Biochemist: The target is a START domain-containing protein from Crassostrea gigas: MICFFFWFQPDLRINRACTASAMLGLISPRDFVDLILVRETDECFSTNAISIEYPECPEVKDHVRGWNWSCGMICVKYPDDPNKCKLVSLIQPDIKGMLPKNVVESAIPGSMVEFFTKLEEALKKDGKISS

The starting nanobody, numbered sequentially along its chain, is: QVQLVESGGGSVQAGGSLRLSCAASGYTSSINLYGWFRQAPGKEREGVAALSTGGGSTYYADSVKGRFTVSLDNAKNTVYLQMNSLKPEDTALYYCAALSIYYGGYSLSGLEDYWGQGTQVTVSA

Co-folded model of the target and the binder:
Amino acid sequence: MICFFFWFQPDLRINRACTASAMLGLISPRDFVDLILVRETDECFSTNAISIEYPECPEVKDHVRGWNWSCGMICVKYPDDPNKCKLVSLIQPDIKGMLPKNVVESAIPGSMVEFFTKLEEALKKDGKISS
Amino acid sequence: QVQLVESGGGSVQAGGSLRLSCAASGYTSSINLYGWFRQAPGKEREGVAALSTGGGSTYYADSVKGRFTVSLDNAKNTVYLQMNSLKPEDTALYYCAALSIYYGGYSLSGLEDYWGQGTQVTVSA
């Protein structure tokens, strides 16, 4: 969920993104304040992000301020086939709090596999990709 | 939608051992990480040990390394904490926790946590 953003240029923005959380859980939801650059080159189309400190978006009581190290999603073009791409994801979140960063990082690959599995299924259902 | 039930707590003399169990039920396929936490009277809750479900990676707090071992029986959906060489400072209410982590494209989109009610461990000098 994006609660606030600011545009510097068409391809450069600051987002505040929030994680969803169970209403009755003991772990607070996180927010991230990220600088996002969108780039397109002959070889790829990418979103590129990193968390920043931004004075106009201070920490709030109800969220733990997390930190995304360099991250993004990259669509790598195939020069010989405009109907194919390779989708690459890099994620390096630090959710802070009492859970160590390396333990959280070790748990993330499973959720990434699930996300891409569901994305592939949805795209096949819509006829956007073949098996 | 996940329930966690701890067992195995009790009283033991310093140097002794206990094995805690945490039986998980419900929609357990969404769980990415199990953890053991503890809270001593007058102190903040602290992480003790954790285990990822996908790769089997483990974590231990420095105060328990070499003495405690976390493990998971996937067939029973049960997480264990083997506590050896117990010390009086290990006295606390021990909680089992589970965490589901949701990836949303370029960042995390959700975190859901589940907790048991705790089991008391008391270590006498």

Structural biologist: All the structures and binding changes here are computed predictions, not experimental observations.

Biochemist: Binder Leu108, in CDR3, rests against target Pro93. Does Leu108→Pro raise, lower or preserve predicted binding?

Structural biologist: It lowers it, and no reliable pose emerges. Proline restricts the backbone, which may not suit the loop as it sits in this design.

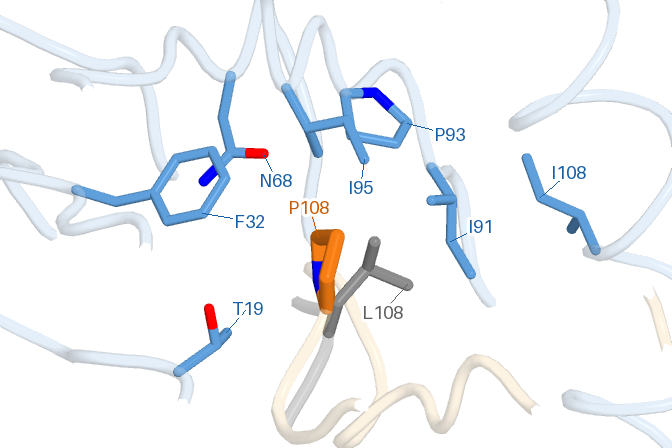
Leu108→Pro near target Phe32, Pro93 and Ile95, with the old side chain gray, the new one orange and target residues blue. Here and below, any dashes link polar atoms that lie close in one sampled model; the description keeps to bonds found in a majority of the models.

Biochemist: CDR3's Gly104 grazes target Phe115. Is the Gly104→Phe variant modelled as tighter or looser than the incumbent, our best design so far?

Structural biologist: Looser, with its placement uncertain. The loop may need glycine's flexibility or lack room for a ring.

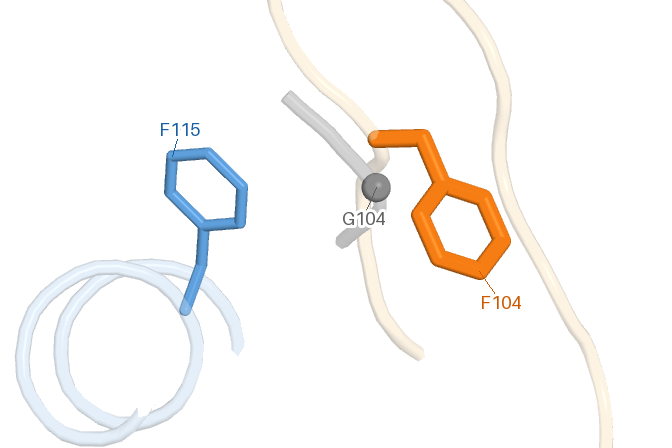
Gly104→Phe beside target Phe115.

Biochemist: CDR3's Asp113 touches target Gly25 and Ile27 and hydrogen-bonds to the backbone of Leu26 and Ile27. Does Asp113→Arg leave affinity intact?

Structural biologist: No, predicted affinity drops. There is no dependable pose, but arginine probably cannot replace a carboxylate that accepts backbone hydrogen bonds.

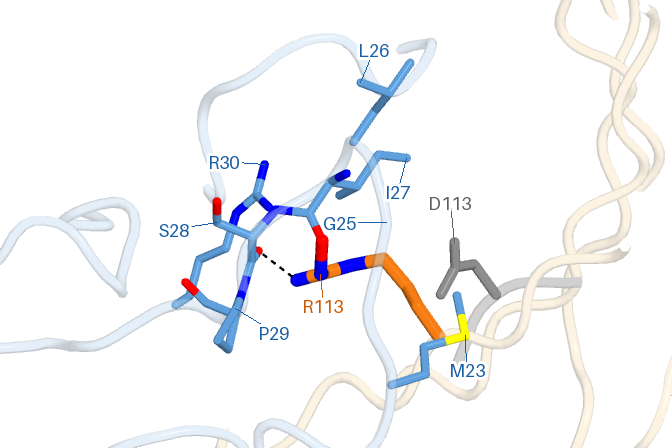
Asp113→Arg with target Gly25, Leu26, Ile27 and Arg30.

Biochemist: CDR2's Tyr59 lies against target Pro100 and Val103. Should I expect Tyr59→Ala to keep, gain or lose binding?

Structural biologist: It is expected to lose binding, and its position is unresolved. Alanine may be too small or too nonpolar here.

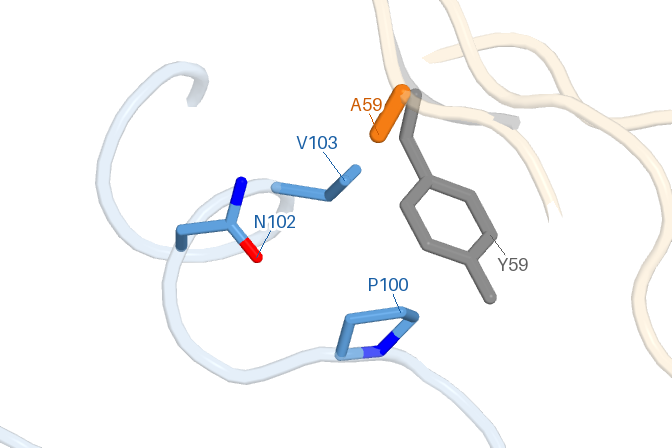
Tyr59→Ala laid onto the earlier design's pose, near target Pro100, Asn102 and Val103.

Biochemist: CDR1's Asn32 contacts target Ala107; in CDR3, Gly105 brushes target Met73, Ser89 and Phe115, and Leu108 meets target Pro93. What does Asn32→Asp/Gly105→Asn/Leu108→Met do to binding?

Structural biologist: It lowers predicted binding and yields no convincing complex. No single mutation can be blamed. The starting design remains the incumbent.

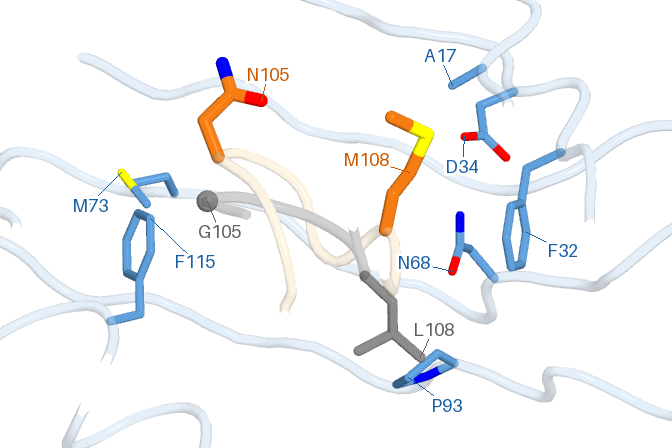
Leu108→Met and Gly105→Asn with target Met73, Pro93 and Phe115.

Biochemist: CDR1's Leu33 touches target Val103 and Ala107, while CDR3's Leu111 shares a backbone hydrogen bond with target Ala20. Is Leu33→Met/Leu111→Phe tighter or looser?

Structural biologist: Tighter in the prediction, so it becomes the incumbent. Met33 keeps target Val103, and Phe111 nestles among target Ala22, Ile27, Arg30, Ile95 and Leu99, although binder Tyr103 loses some contacts. The ring plausibly fills a largely hydrophobic pocket, but neither mutation is tested alone.

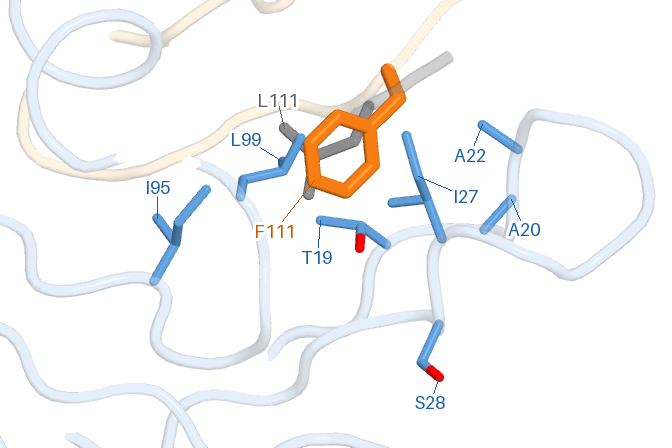
Leu111→Phe among target Ala22, Ile27, Ile95 and Leu99.

Biochemist: In CDR3, Gly105's backbone now hydrogen-bonds to target Ser89, and Ser107 bonds to target Asn68. Does affinity survive Gly105→Asp/Ser107→Glu?

Structural biologist: No, computed affinity drops sharply, and the binder cannot be placed with confidence. Two larger, negatively charged residues may be hard to accommodate where small neutral ones make hydrogen bonds.

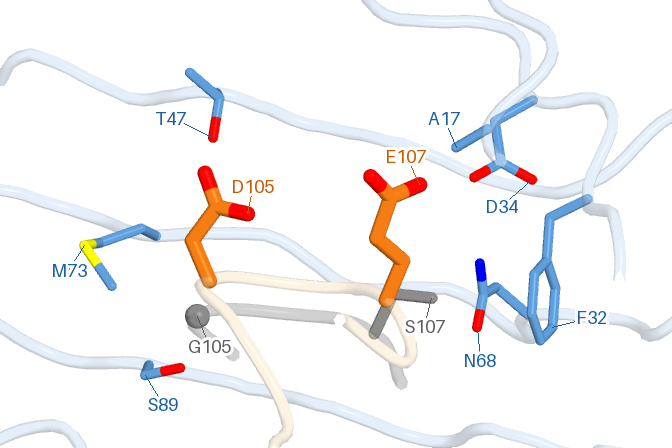
Gly105→Asp/Ser107→Glu with target Asp34, Asn68 and Ser89.

Biochemist: Binder Tyr59 now touches target Pro100 and hydrogen-bonds to target Asn102. Is Tyr59→Asn expected to keep, gain or lose binding?

Structural biologist: It is predicted to keep about the same binding, and the incumbent stays. Asn59 makes no lasting target contact, so the ring seems dispensable in this design.

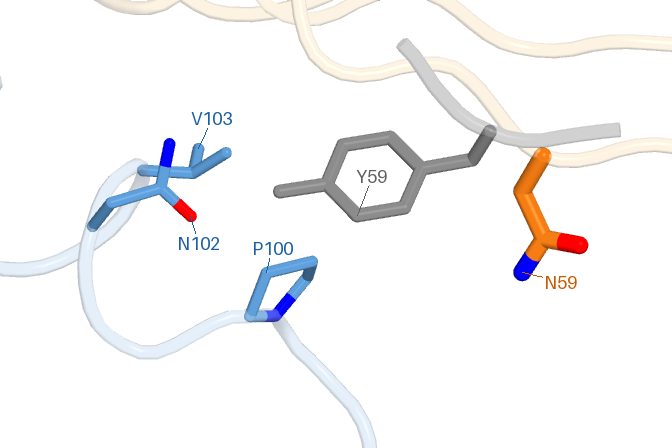
Tyr59→Asn near target Pro100, Asn102 and Val103.

Biochemist: CDR2's Thr53 has no stable contact with the target. Does Thr53→Arg raise, lower or preserve binding?

Structural biologist: It raises predicted binding and is carried forward. Arg53 has no persistent partner either, while binder Ser57 replaces Tyr59 against target Pro100. These contacts do not explain the gain.

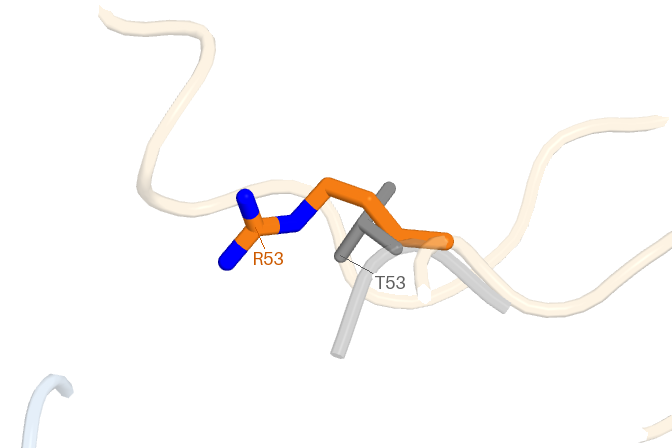
Thr53→Arg, with no target residue close enough to draw.

Biochemist: Binder Leu108 now lies against target Thr19, Arg30, Phe32 and Ile95. Is Leu108→Pro tighter or looser than this incumbent?

Structural biologist: It is modelled as tighter, and is retained. Pro108 meets target Phe32, Pro93 and Ile95. Binder Tyr27 and Ser30 gain target Gly110 and Ser111 respectively, while binder Asn32, Met33 and Phe37 lose contacts. The same mutation hurts the starting design, so the intervening changes may have reseated the loop in a way that suits a rigid ring.

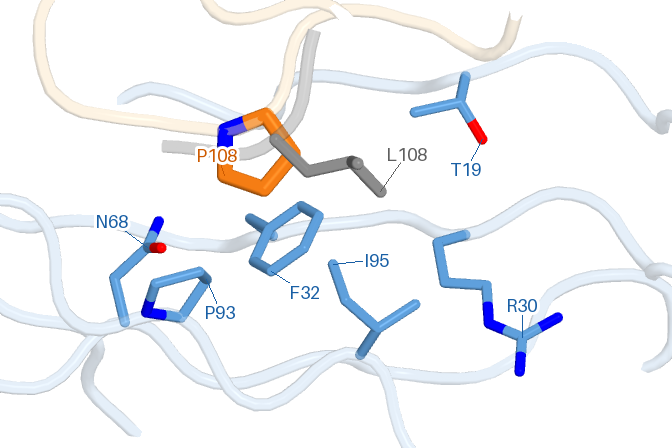
Leu108→Pro with target Thr19, Phe32, Pro93 and Ile95.

Biochemist: CDR1's Tyr27 touches target Gly110 and hydrogen-bonds to its backbone. The binder's own Gly110, in CDR3, skims target Thr19. Does Tyr27→Gly/Gly110→Ser leave affinity intact?

Structural biologist: No, predicted affinity falls steeply. Gly27 loses its hold on the target, while Ser110 still only skims target Thr19. Losing the tyrosine is a plausible cause, though serine could also strain CDR3.

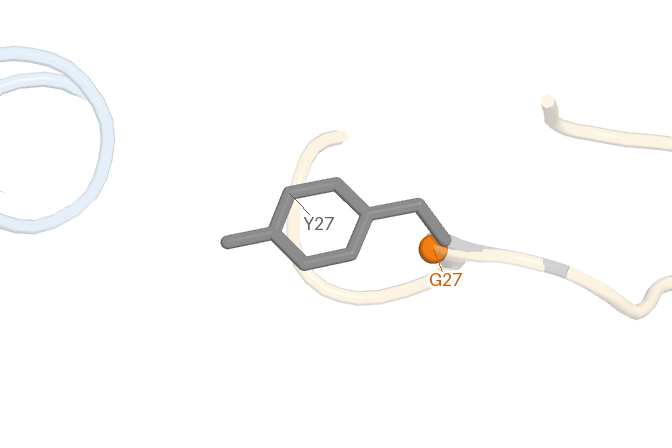
Tyr27→Gly, with the old binder laid onto the new pose and no target residue near enough to draw.

Biochemist: CDR2's Ser57 contacts target Met98; CDR3's Ser100 and Tyr102 have no consistent target partners. Should Ser57→Ile/Ser100→Thr/Tyr102→Leu keep, gain or lose binding?

Structural biologist: It is expected to gain, and all three mutations join the incumbent. Ile57 spans target Met98 and Pro100, Thr100 and Leu102 stay unengaged, and binder Arg53 picks up target Ala107. Isoleucine probably suits that nonpolar patch, though its contribution is not isolated.

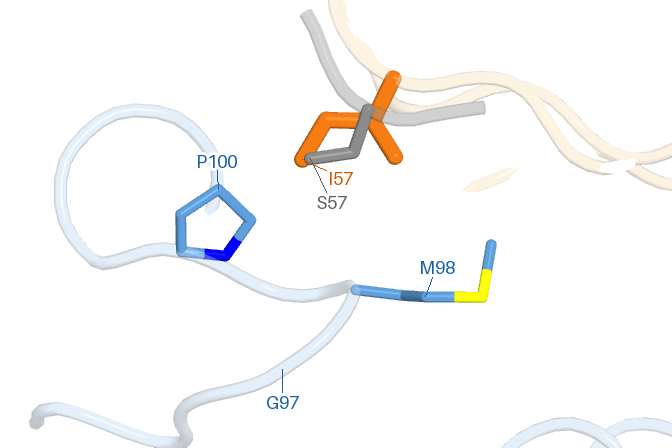
Ser57→Ile beside target Gly97, Met98 and Pro100.

Biochemist: In CDR1, Ile31 brushes target Ala107, and Asn32 brushes target Leu99, Val103, Val104 and Ala107. Binder Ser107 just reaches target Asn68. How does Ile31→Pro/Asn32→Arg/Ser107→Glu affect binding?

Structural biologist: It greatly lowers predicted binding, leaving no trustworthy pose. Proline might distort CDR1, arginine brings charge to a hydrophobic surface, and glutamate may fit poorly; their effects cannot be separated.

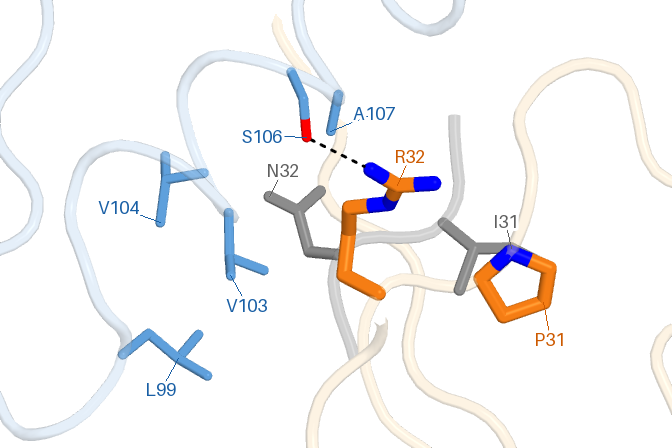
Asn32→Arg and Ile31→Pro near target Val103, Val104 and Ala107.

Biochemist: Binder Asn32 has those same light contacts. Arg53 hydrogen-bonds to target Ser106 and touches Ala107, while binder Phe111 sits among target Thr19, Ala22, Ile27, Ile95 and Leu99. Is Asn32→Gly/Arg53→His/Phe111→Met tighter or looser?

Structural biologist: Far looser, by prediction. Gly32 and His53 only graze the target, the Ser106 hydrogen bond disappears, and Met111 retains just target Ile27. A poorly filled pocket and histidine's shorter reach may both contribute.

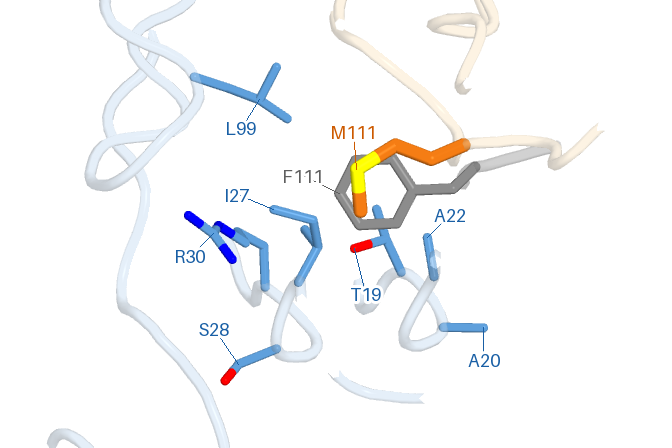
Phe111→Met among target Thr19, Ala22, Ile27 and Leu99.

Biochemist: In CDR3, Tyr106 covers target Thr47, Ala49, Cys71 and Gly72, and Ser109 lightly meets target Met1, Cys18 and Thr19. Does affinity hold with Tyr106→Ala/Ser109→Pro?

Structural biologist: No, modelled affinity drops heavily. Ala106 loses touch with the target, while Pro109 gains target Phe32. Removing the ring from the target's strands is probably costly, though proline may also reshape the loop.

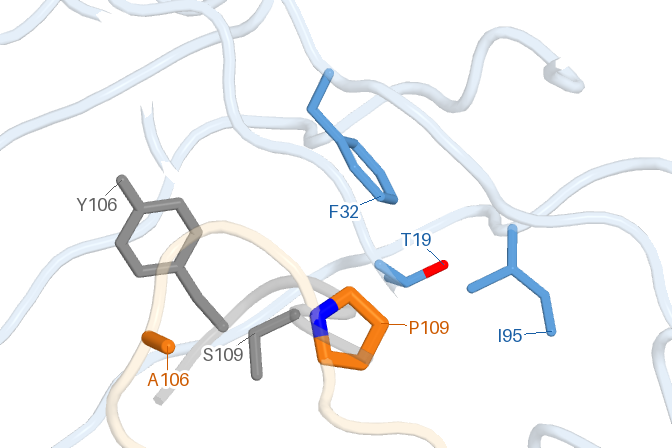
Tyr106→Ala/Ser109→Pro, with the old binder laid onto the new pose, near target Thr19, Phe32 and Ile95.

Biochemist: Binder Tyr59 now contacts target Leu26 and Met98, Gly105 bonds through its backbone to target Ser89, and binder Gly110 skims target Thr19. Would you expect Tyr59→Phe/Gly105→Ile/Gly110→Tyr to keep, gain or lose binding?

Structural biologist: It is predicted to lose binding. Phe59 and Tyr110 keep the same partners, but Ile105 trades the hydrogen bond for contact with target Thr47. Its branched side chain may displace the loop, though the other mutations could matter.

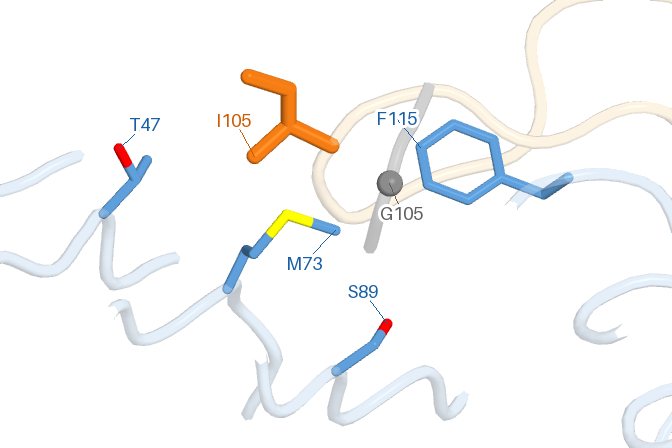
Gly105→Ile with target Thr47, Met73, Ser89 and Phe115.

Biochemist: Which design is best overall?

Structural biologist: The one carrying Leu33→Met/Thr53→Arg/Ser57→Ile/Ser100→Thr/Tyr102→Leu/Leu108→Pro/Leu111→Phe. It is predicted to bind far better than the start, with a confidently modelled interface: QVQLVESGGGSVQAGGSLRLSCAASGYTSSINMYGWFRQAPGKEREGVAALSRGGGITYYADSVKGRFTVSLDNAKNTVYLQMNSLKPEDTALYYCAALTILYGGYSPSGFEDYWGQGTQVTVSA

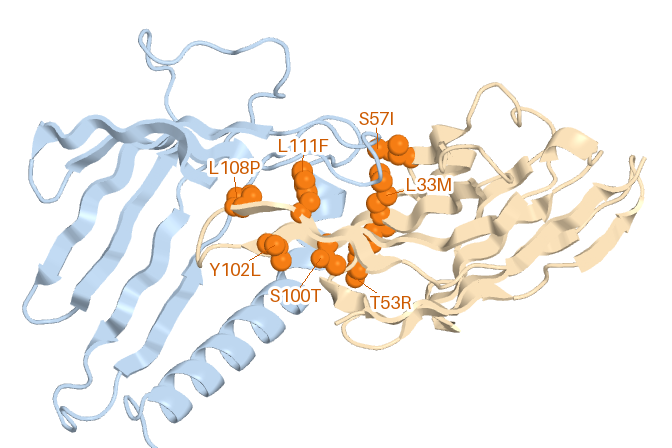
The whole final complex, with the target pale blue, the binder pale orange and side chains that differ from the start as orange spheres.

Biochemist: What does this target want from a binder?

Structural biologist: The predictions favor a largely hydrophobic interface carried by CDR3. That means aromatic Phe111 among target Ala22, Ile27, Ile95 and Leu99, aromatic Tyr106 over target Ala49 and Cys71, and Tyr103 against target Ile91 and Met112. They also favor Asp113 for hydrogen bonding to the target's backbone, and Pro108 beside target Phe32, though only in the improved background. Support appears to come from an aromatic at binder position 27, arginine at 53 and a nonpolar side chain at 57, while 59 seems more tolerant.

They argue against replacing the binder's glycines at 104 and 105, reversing the charge at 113, putting glutamate at 107, or removing the rings at 27, 106 and 111. Except at 104 and 113, those warnings rest on combined mutations and are less certain.